Scientist: The target is bacterioferritin.

Target sequence: MKGNREVINQLNQVLYHHLTAINQYFLHSRMFNDWGIEQLGSAEYKESIRQMKHADKVIERILFLEGLPNLQHLGKLYIGQHTEEVLNCDIRKVKENIEAIKQAVELAEAQQDYVTRDLVQEILEKEEEYWDWLDTQLDLVENVGIENYIQSQI

Starting minibinder: DDNSDAIISLIIQVLMYAGDAPDIDKEDAKDVLKFAQRIVSLSPDSPEMRKLRSILKKLEEFLEEDDDDDDDDD

The predicted pose of the binder on its target:
Amino acid sequence: MKGNREVINQLNQVLYHHLTAINQYFLHSRMFNDWGIEQLGSAEYKESIRQMKHADKVIERILFLEGLPNLQHLGKLYIGQHTEEVLNCDIRKVKENIEAIKQAVELAEAQQDYVTRDLVQEILEKEEEYWDWLDTQLDLVENVGIENYIQSQI
Amino acid sequence: DDNSDAIISLIIQVLMYAGDAPDIDKEDAKDVLKFAQRIVSLSPDSPEMRKLRSILKKLEEFLEEDDDDDDDDD
């Protein structure tokens, strides 16, 4: 099916941000495991895989619309050097993802591409849940202190 | 072009990490494999890509083998 060019271009922006996030979250997972903070390592690993799952759905939609998935551009990785910085880097990344996805929702609805709109809305909900979870982790750091928070995540 | 190779290299690293885990979540591994196969299918054919496709197919079959232990209804 020939899709709207602007919708396809915005889906490629969503894809670009997801491909970037896959790398960032996987590297953070390996770093937490190296630091012995295994619960955070697991959480980053699971989130990297969820980004892959969503990226695959976006690629599938681009192909259905007879667009070309762009795999040639990756964004800047935001790599933290300690636990609190990692959480803040991930918040920065998820906010960028959400902004690109919100633009995709708006454009797909404006173009009456309701199947794309529903797909990216579902992804948006999961990204917002992740942002809320990250905010909760930073609140815990503030409430119990970084050392007690890290101990709770071993 | 170099970014495509970086994504493939990342997928291999994720698969190797998952394969070293003694208690791997099987659904997570299937999700990684599905994404990996999608990325490979979008890449130009080459001897290296054919080898990588073969590795991914073997890993997919290995994961399905653990699910399919006695449901043979011929």

All structures, and every verdict on whether a change helps, hurts or preserves binding, are computed rather than measured.

The first round gives the binder aspartate in place of Glu27, which has no steady contact, and serine in place of Asp28, which salt-bridges target Lys46 and touches Ile49. What happens?

Colleague: The pair is predicted to be tolerated, without gain, so the starting design remains the parent, the best so far. Ser28 still touches target Ile49 but loses the salt bridge, which appears dispensable.

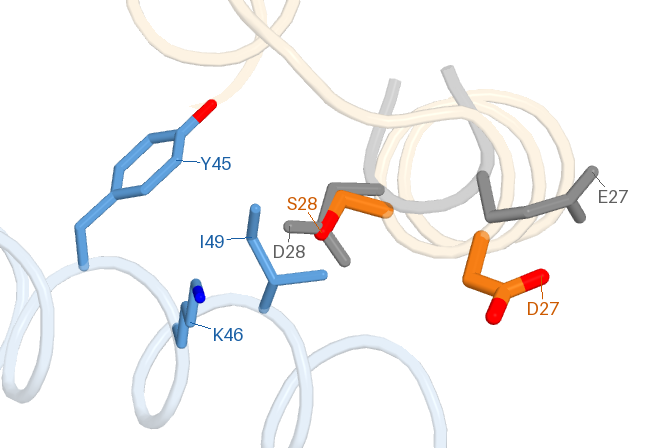
Aspartate in place of Glu27 and serine in place of Asp28 near target Lys46 and Ile49, with old side chains gray, new ones orange and target residues blue. Each close-up shows one of several predicted models, with close polar atoms joined by dashes; the text counts only contacts that most of the models share.

Scientist: What about tyrosine in place of Leu10, which lies against target Ile22, Asn23 and Phe26, and serine in place of Asp25, which pairs with target Lys46?

Colleague: That design is predicted to bind more weakly. Tyr10 keeps those neighbors and hydrogen-bonds to target Ser48, but both salt bridges to Lys46 vanish. Their loss or the bulkier ring could be responsible.

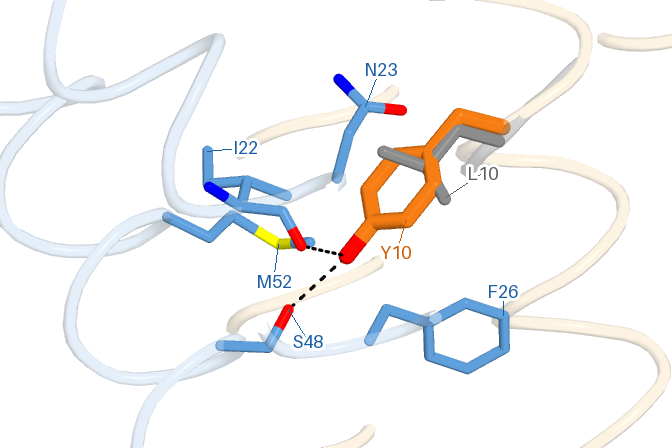
Tyrosine in place of Leu10, near target Ile22, Asn23, Phe26 and Ser48.

Scientist: And glutamate in place of Asp1, which grazes target Gln72, with glutamine in place of Asp28, the partner of target Lys46 and Ile49?

Colleague: Predicted binding is about the same, and the parent stays. Gln28 retains only target Ile49, again suggesting that this position needs no charge.

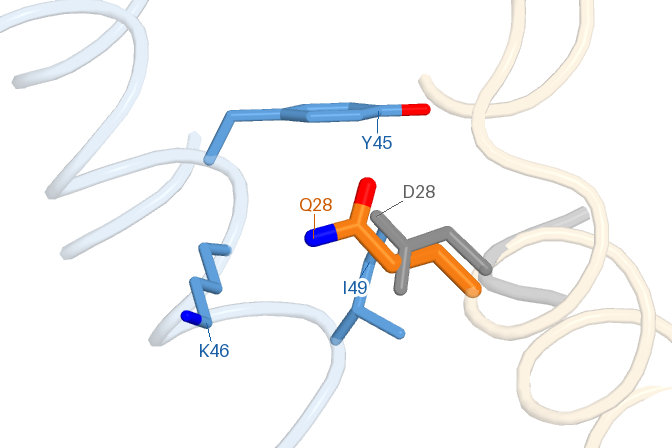
Glutamine in place of Asp28, near target Lys46 and Ile49.

Scientist: Next is glutamine in place of Asp1, beside target Gln72, and alanine in place of Val32, which rests on target Ile49 and Met52.

Colleague: It matches the parent in silico and is not kept. Ala32 hardly reaches either residue, while binder Val14 gains target Tyr45, perhaps compensating.

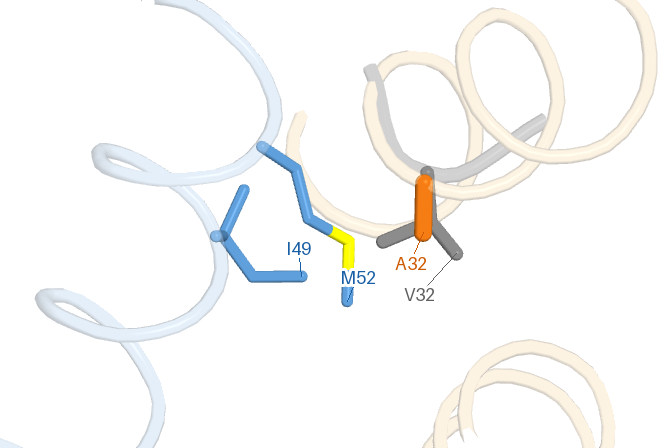
Alanine in place of Val32, facing target Ile49 and Met52.

Scientist: How about glutamate in place of Asp1 with aspartate in place of Asn3? Asn3 touches target Gln72 and Leu74, hydrogen-bonding to the Gln72 backbone.

Colleague: The changes are predicted to be neutral, so the parent stands. Asp3 adds contact with target His73 and a hydrogen bond to the Leu74 backbone, to no evident benefit.

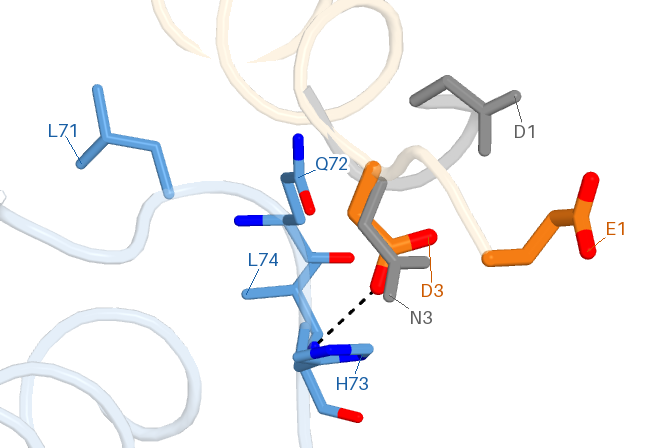
Glutamate in place of Asp1 and aspartate in place of Asn3, along target Leu71 to Leu74.

Scientist: This round puts tyrosine in place of Lys34 and alanine in place of both Phe35 and Ile39. Lys34 pairs with target Asp56, Ile39 touches target Leu71, and Phe35 sits among target Leu19, Ile22, Met52, Ala55 and Asp56.

Colleague: Together they are predicted to be severely damaging, and the binder cannot be placed reliably. Stripping large hydrophobic side chains from its second helix probably hollows out the interface, though no single change can be blamed.

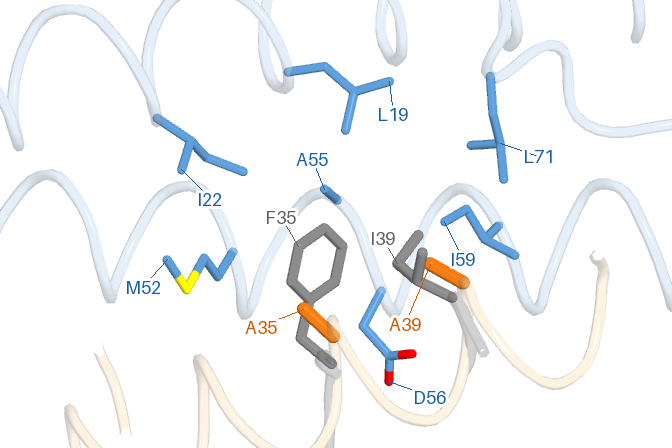
Alanine in place of Phe35 and Ile39, overlaid on the parent's pose near target Ile22, Met52 and Leu71.

Scientist: What of leucine in place of Gly19, which has no steady target contact, and serine in place of Asp28, by target Lys46 and Ile49?

Colleague: This design is predicted to bind more tightly and becomes the parent. The new leucine makes no lasting target contact, and Ser28 keeps target Ile49. Binder Ser4 and Ile7 gain target Gln72 as binder Asn3 loses it. Leucine favors helices more than glycine does and may steady the first helix, but its effect is not isolated.

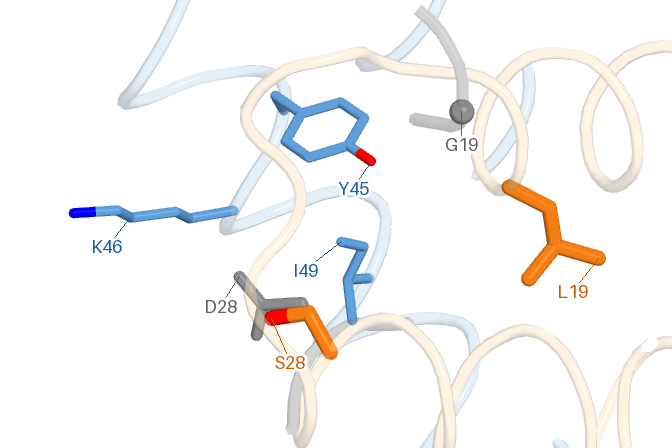
Leucine in place of Gly19 and serine in place of Asp28, with target Tyr45, Lys46 and Ile49.

Scientist: Now take isoleucine in place of Val14, asparagine in place of Leu15 and lysine in place of Arg38. Val14 touches target Phe26, Leu15 touches target Met52, and Arg38 salt-bridges target Asp56 and Glu60.

Colleague: It underperforms badly in silico. Lys38 keeps both bridges and Ile14 reaches target Met52, but Asn15 loses contact. A polar side chain replacing a hydrophobic one may be costly, or lysine may imitate arginine poorly.

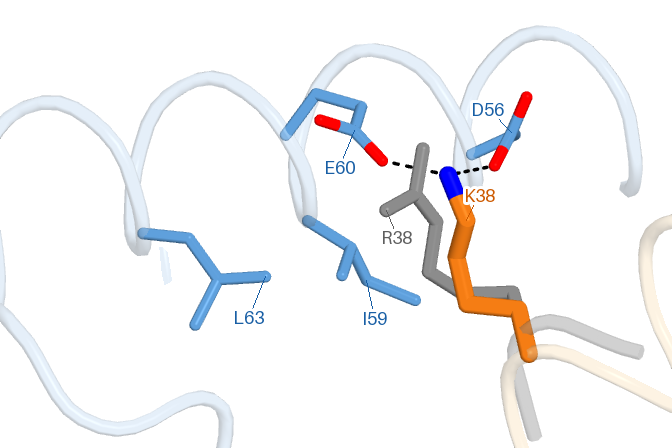
Lysine in place of Arg38, near target Asp56, Ile59 and Glu60.

Scientist: And alanine in place of both Ser4 and Val14, with glutamine in place of Tyr17? Ser4 touches target Gln72, and the others meet target Phe26.

Colleague: They are predicted to be tolerated, leaving the parent unchanged. The binder shifts, with Ala14 still on target Phe26 and Gln17 on target Tyr45. Binder Ile7 trades the target's Gln72 loop for its Leu19, so gains and losses may cancel.

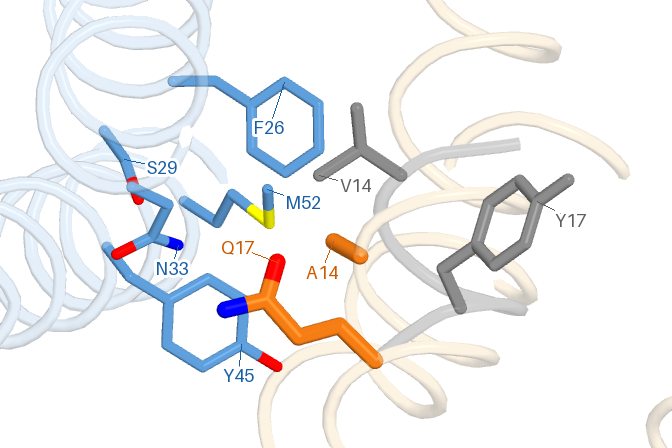
Alanine in place of Val14 and glutamine in place of Tyr17 near target Phe26 and Tyr45, with the parent overlaid on the new pose.

Scientist: What follows from phenylalanine in place of Leu10, now against target Asn23, and proline in place of Phe35, in the patch around target Ile22 and Met52?

Colleague: Binding is predicted to weaken sharply, with no dependable arrangement of the complex. Proline removes the aromatic ring and probably distorts the helix, although Phe10 may contribute.

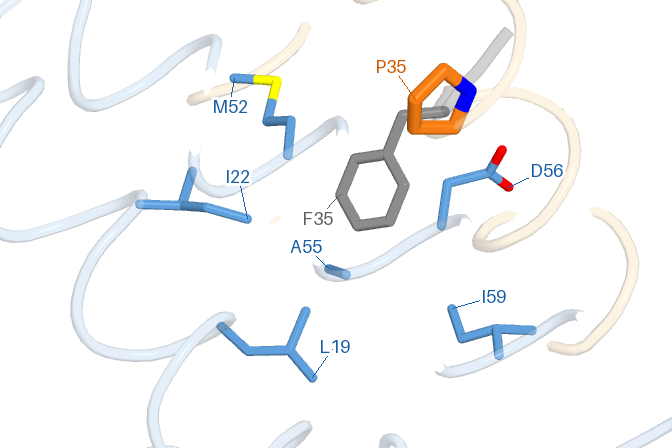
Proline in place of Phe35, with target Leu19, Ile22 and Met52.

Scientist: Suppose proline in place of Phe35 comes with alanine in place of Leu10 and histidine in place of Arg38, the partner of target Asp56 and Glu60?

Colleague: That is far inferior by the score, and its placement is again uncertain. Proline is the shared suspect, but shorter, mostly neutral histidine also seems ill suited to those acids.

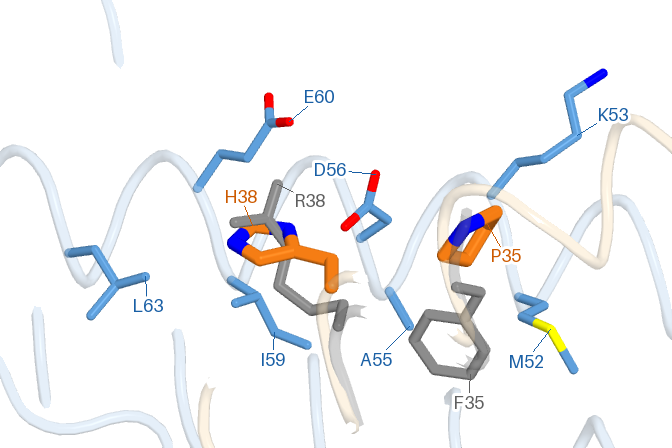
Proline in place of Phe35 and histidine in place of Arg38, with target Met52, Asp56 and Glu60.

Scientist: Then comes alanine in place of Ser4, threonine in place of Leu10 and aspartate in place of Gln13. Ser4 touches target Gln72, Leu10 touches target Asn23, and Gln13 has no steady partner.

Colleague: These changes are predicted to strengthen binding, and all enter the new parent. The binder shifts: Thr10 hydrogen-bonds to target Asn23, and both it and Asp13 meet target Phe26. Ala4 only brushes target Leu71, while binder Asn3 regains its bond to the target Gln72 backbone. A small hydroxyl-bearing side chain plausibly suits the Asn23 amide, though the credit belongs to the set.

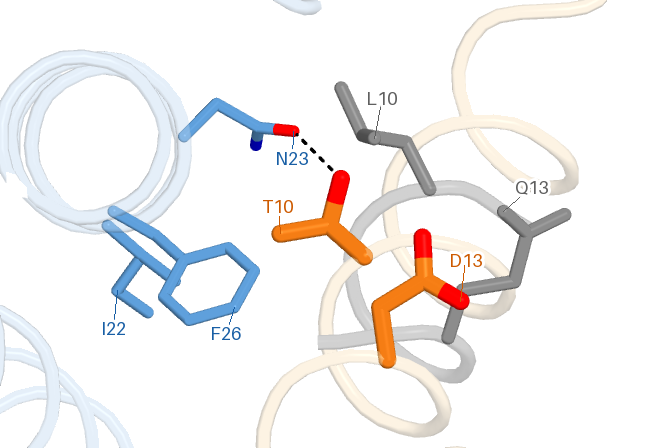
Threonine in place of Leu10 and aspartate in place of Gln13 near target Asn23 and Phe26, with the previous parent overlaid on the new pose.

Scientist: What about valine in place of Ala6, threonine in place of Ile11 and phenylalanine in place of binder Leu63? Ala6 grazes target Asn23 and Leu74, Ile11 grazes target Met52, and the leucine has no steady contact.

Colleague: The variant underperforms in silico. Val6 settles against target Leu74, while the other two gain nothing. The contacts do not explain the decline.

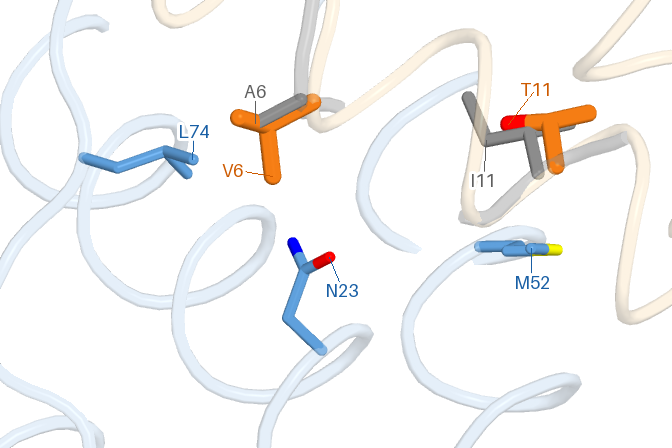
Valine in place of Ala6 and threonine in place of Ile11, near target Asn23, Met52 and Leu74.

Scientist: And valine in place of Ile7, which leans on target Leu19, with lysine in place of Gln37, which lacks a target partner?

Colleague: It is predicted to bind more weakly. Val7 touches target Leu74 instead, and binder Phe35 also loses target Leu19. Lys37 makes no steady contact, so isoleucine's longer reach may be what matters.

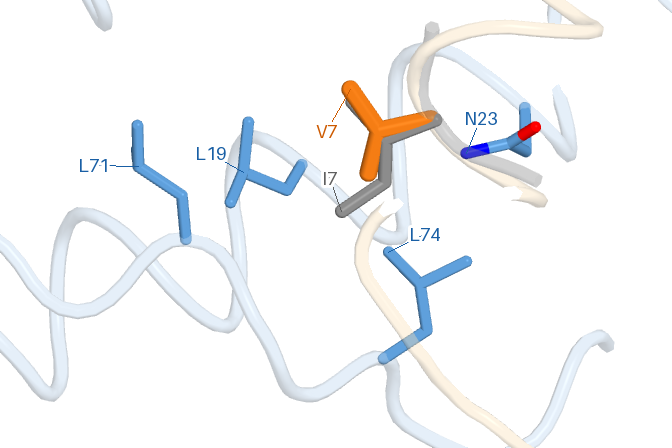
Valine in place of Ile7, near target Leu19 and Leu74.

Scientist: How does tyrosine in place of Val14 fare with glycine in place of Arg38? Val14 now contacts target Phe26, Tyr45, Ile49 and Met52, while Arg38 meets target Asp56, Ile59 and Glu60.

Colleague: The pair is predicted to be highly damaging. Tyr14 keeps the same neighbors, but Gly38 loses them all. Missing salt bridges and a floppier helix are likely causes, though crowding by tyrosine remains possible.

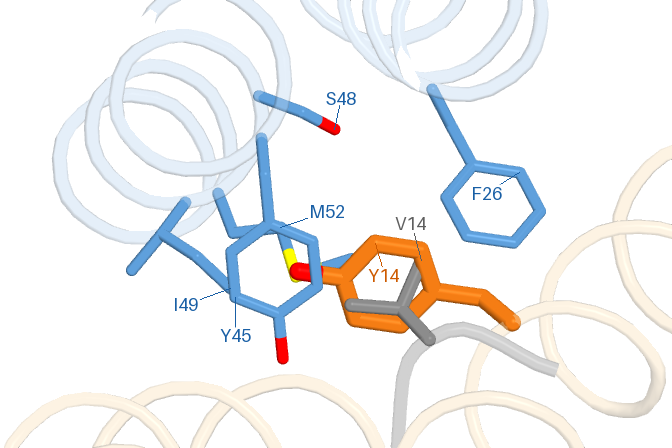
Tyrosine in place of Val14, among target Phe26, Tyr45, Ile49 and Met52.

Scientist: And tyrosine in place of Phe35, in its hydrophobic patch, with aspartate in place of Arg38, opposite those same acids?

Colleague: This is inferior to the parent by the score. Tyr35 keeps its neighbors except target Ala55. Asp38 brings negative charge close to target Asp56 and Glu60, probably causing repulsion, which a new bridge from binder Lys34 to target Glu60 may soften.

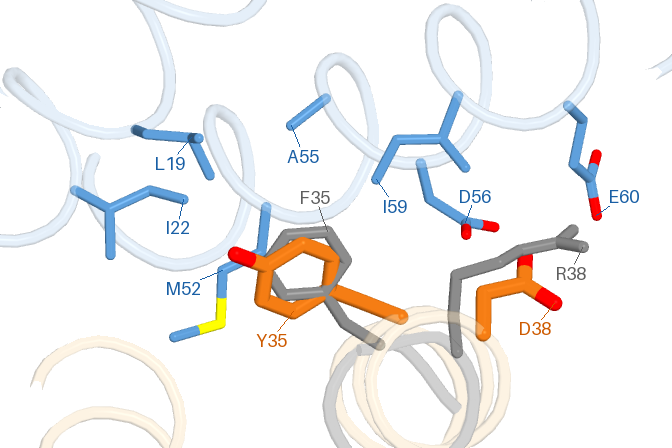
Tyrosine in place of Phe35 and aspartate in place of Arg38, near target Ala55, Asp56 and Glu60.

Scientist: Which design comes out best overall?

Colleague: The one from round twelve, which is predicted to bind more tightly than the start and has a confidently modelled interface. It combines Ala4, Thr10 and Asp13 with Leu19 and Ser28 from round seven.

Final binder: DDNADAIISTIIDVLMYALDAPDIDKESAKDVLKFAQRIVSLSPDSPEMRKLRSILKKLEEFLEEDDDDDDDDD

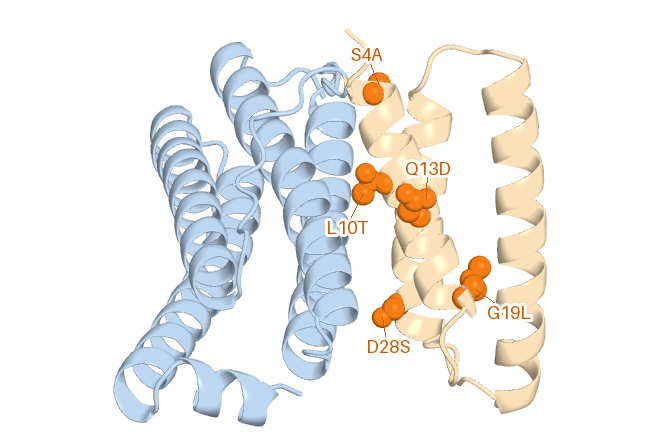
The final complex, with the target pale blue, the binder pale orange and side chains that differ from the start as orange spheres.

Scientist: So what does this target want from a binder?

Colleague: The predictions favor two helices presenting a hydrophobic center with polar edges. On the second, aromatic Phe35 covers target Leu19, Ile22 and Met52, while aliphatic Ile39 and Leu42 meet target Leu71. Positively charged Lys34 and Arg38 face the target's acidic Asp56 and Glu60.

On the first, they favor Ile7 reaching target Leu19, small polar Thr10 beside target Asn23, and Asn3 bonding to the target's loop backbone. Val14 and Tyr17 cover target Phe26, though smaller replacements are tolerated together, as are changes at binder positions 1, 28 and 32.

They argue against alanine or proline at binder position 35, replacing Arg38, shortening Ile7, making Leu15 polar and placing aromatic rings at position 10. Each warning is an inference from changes made in combination.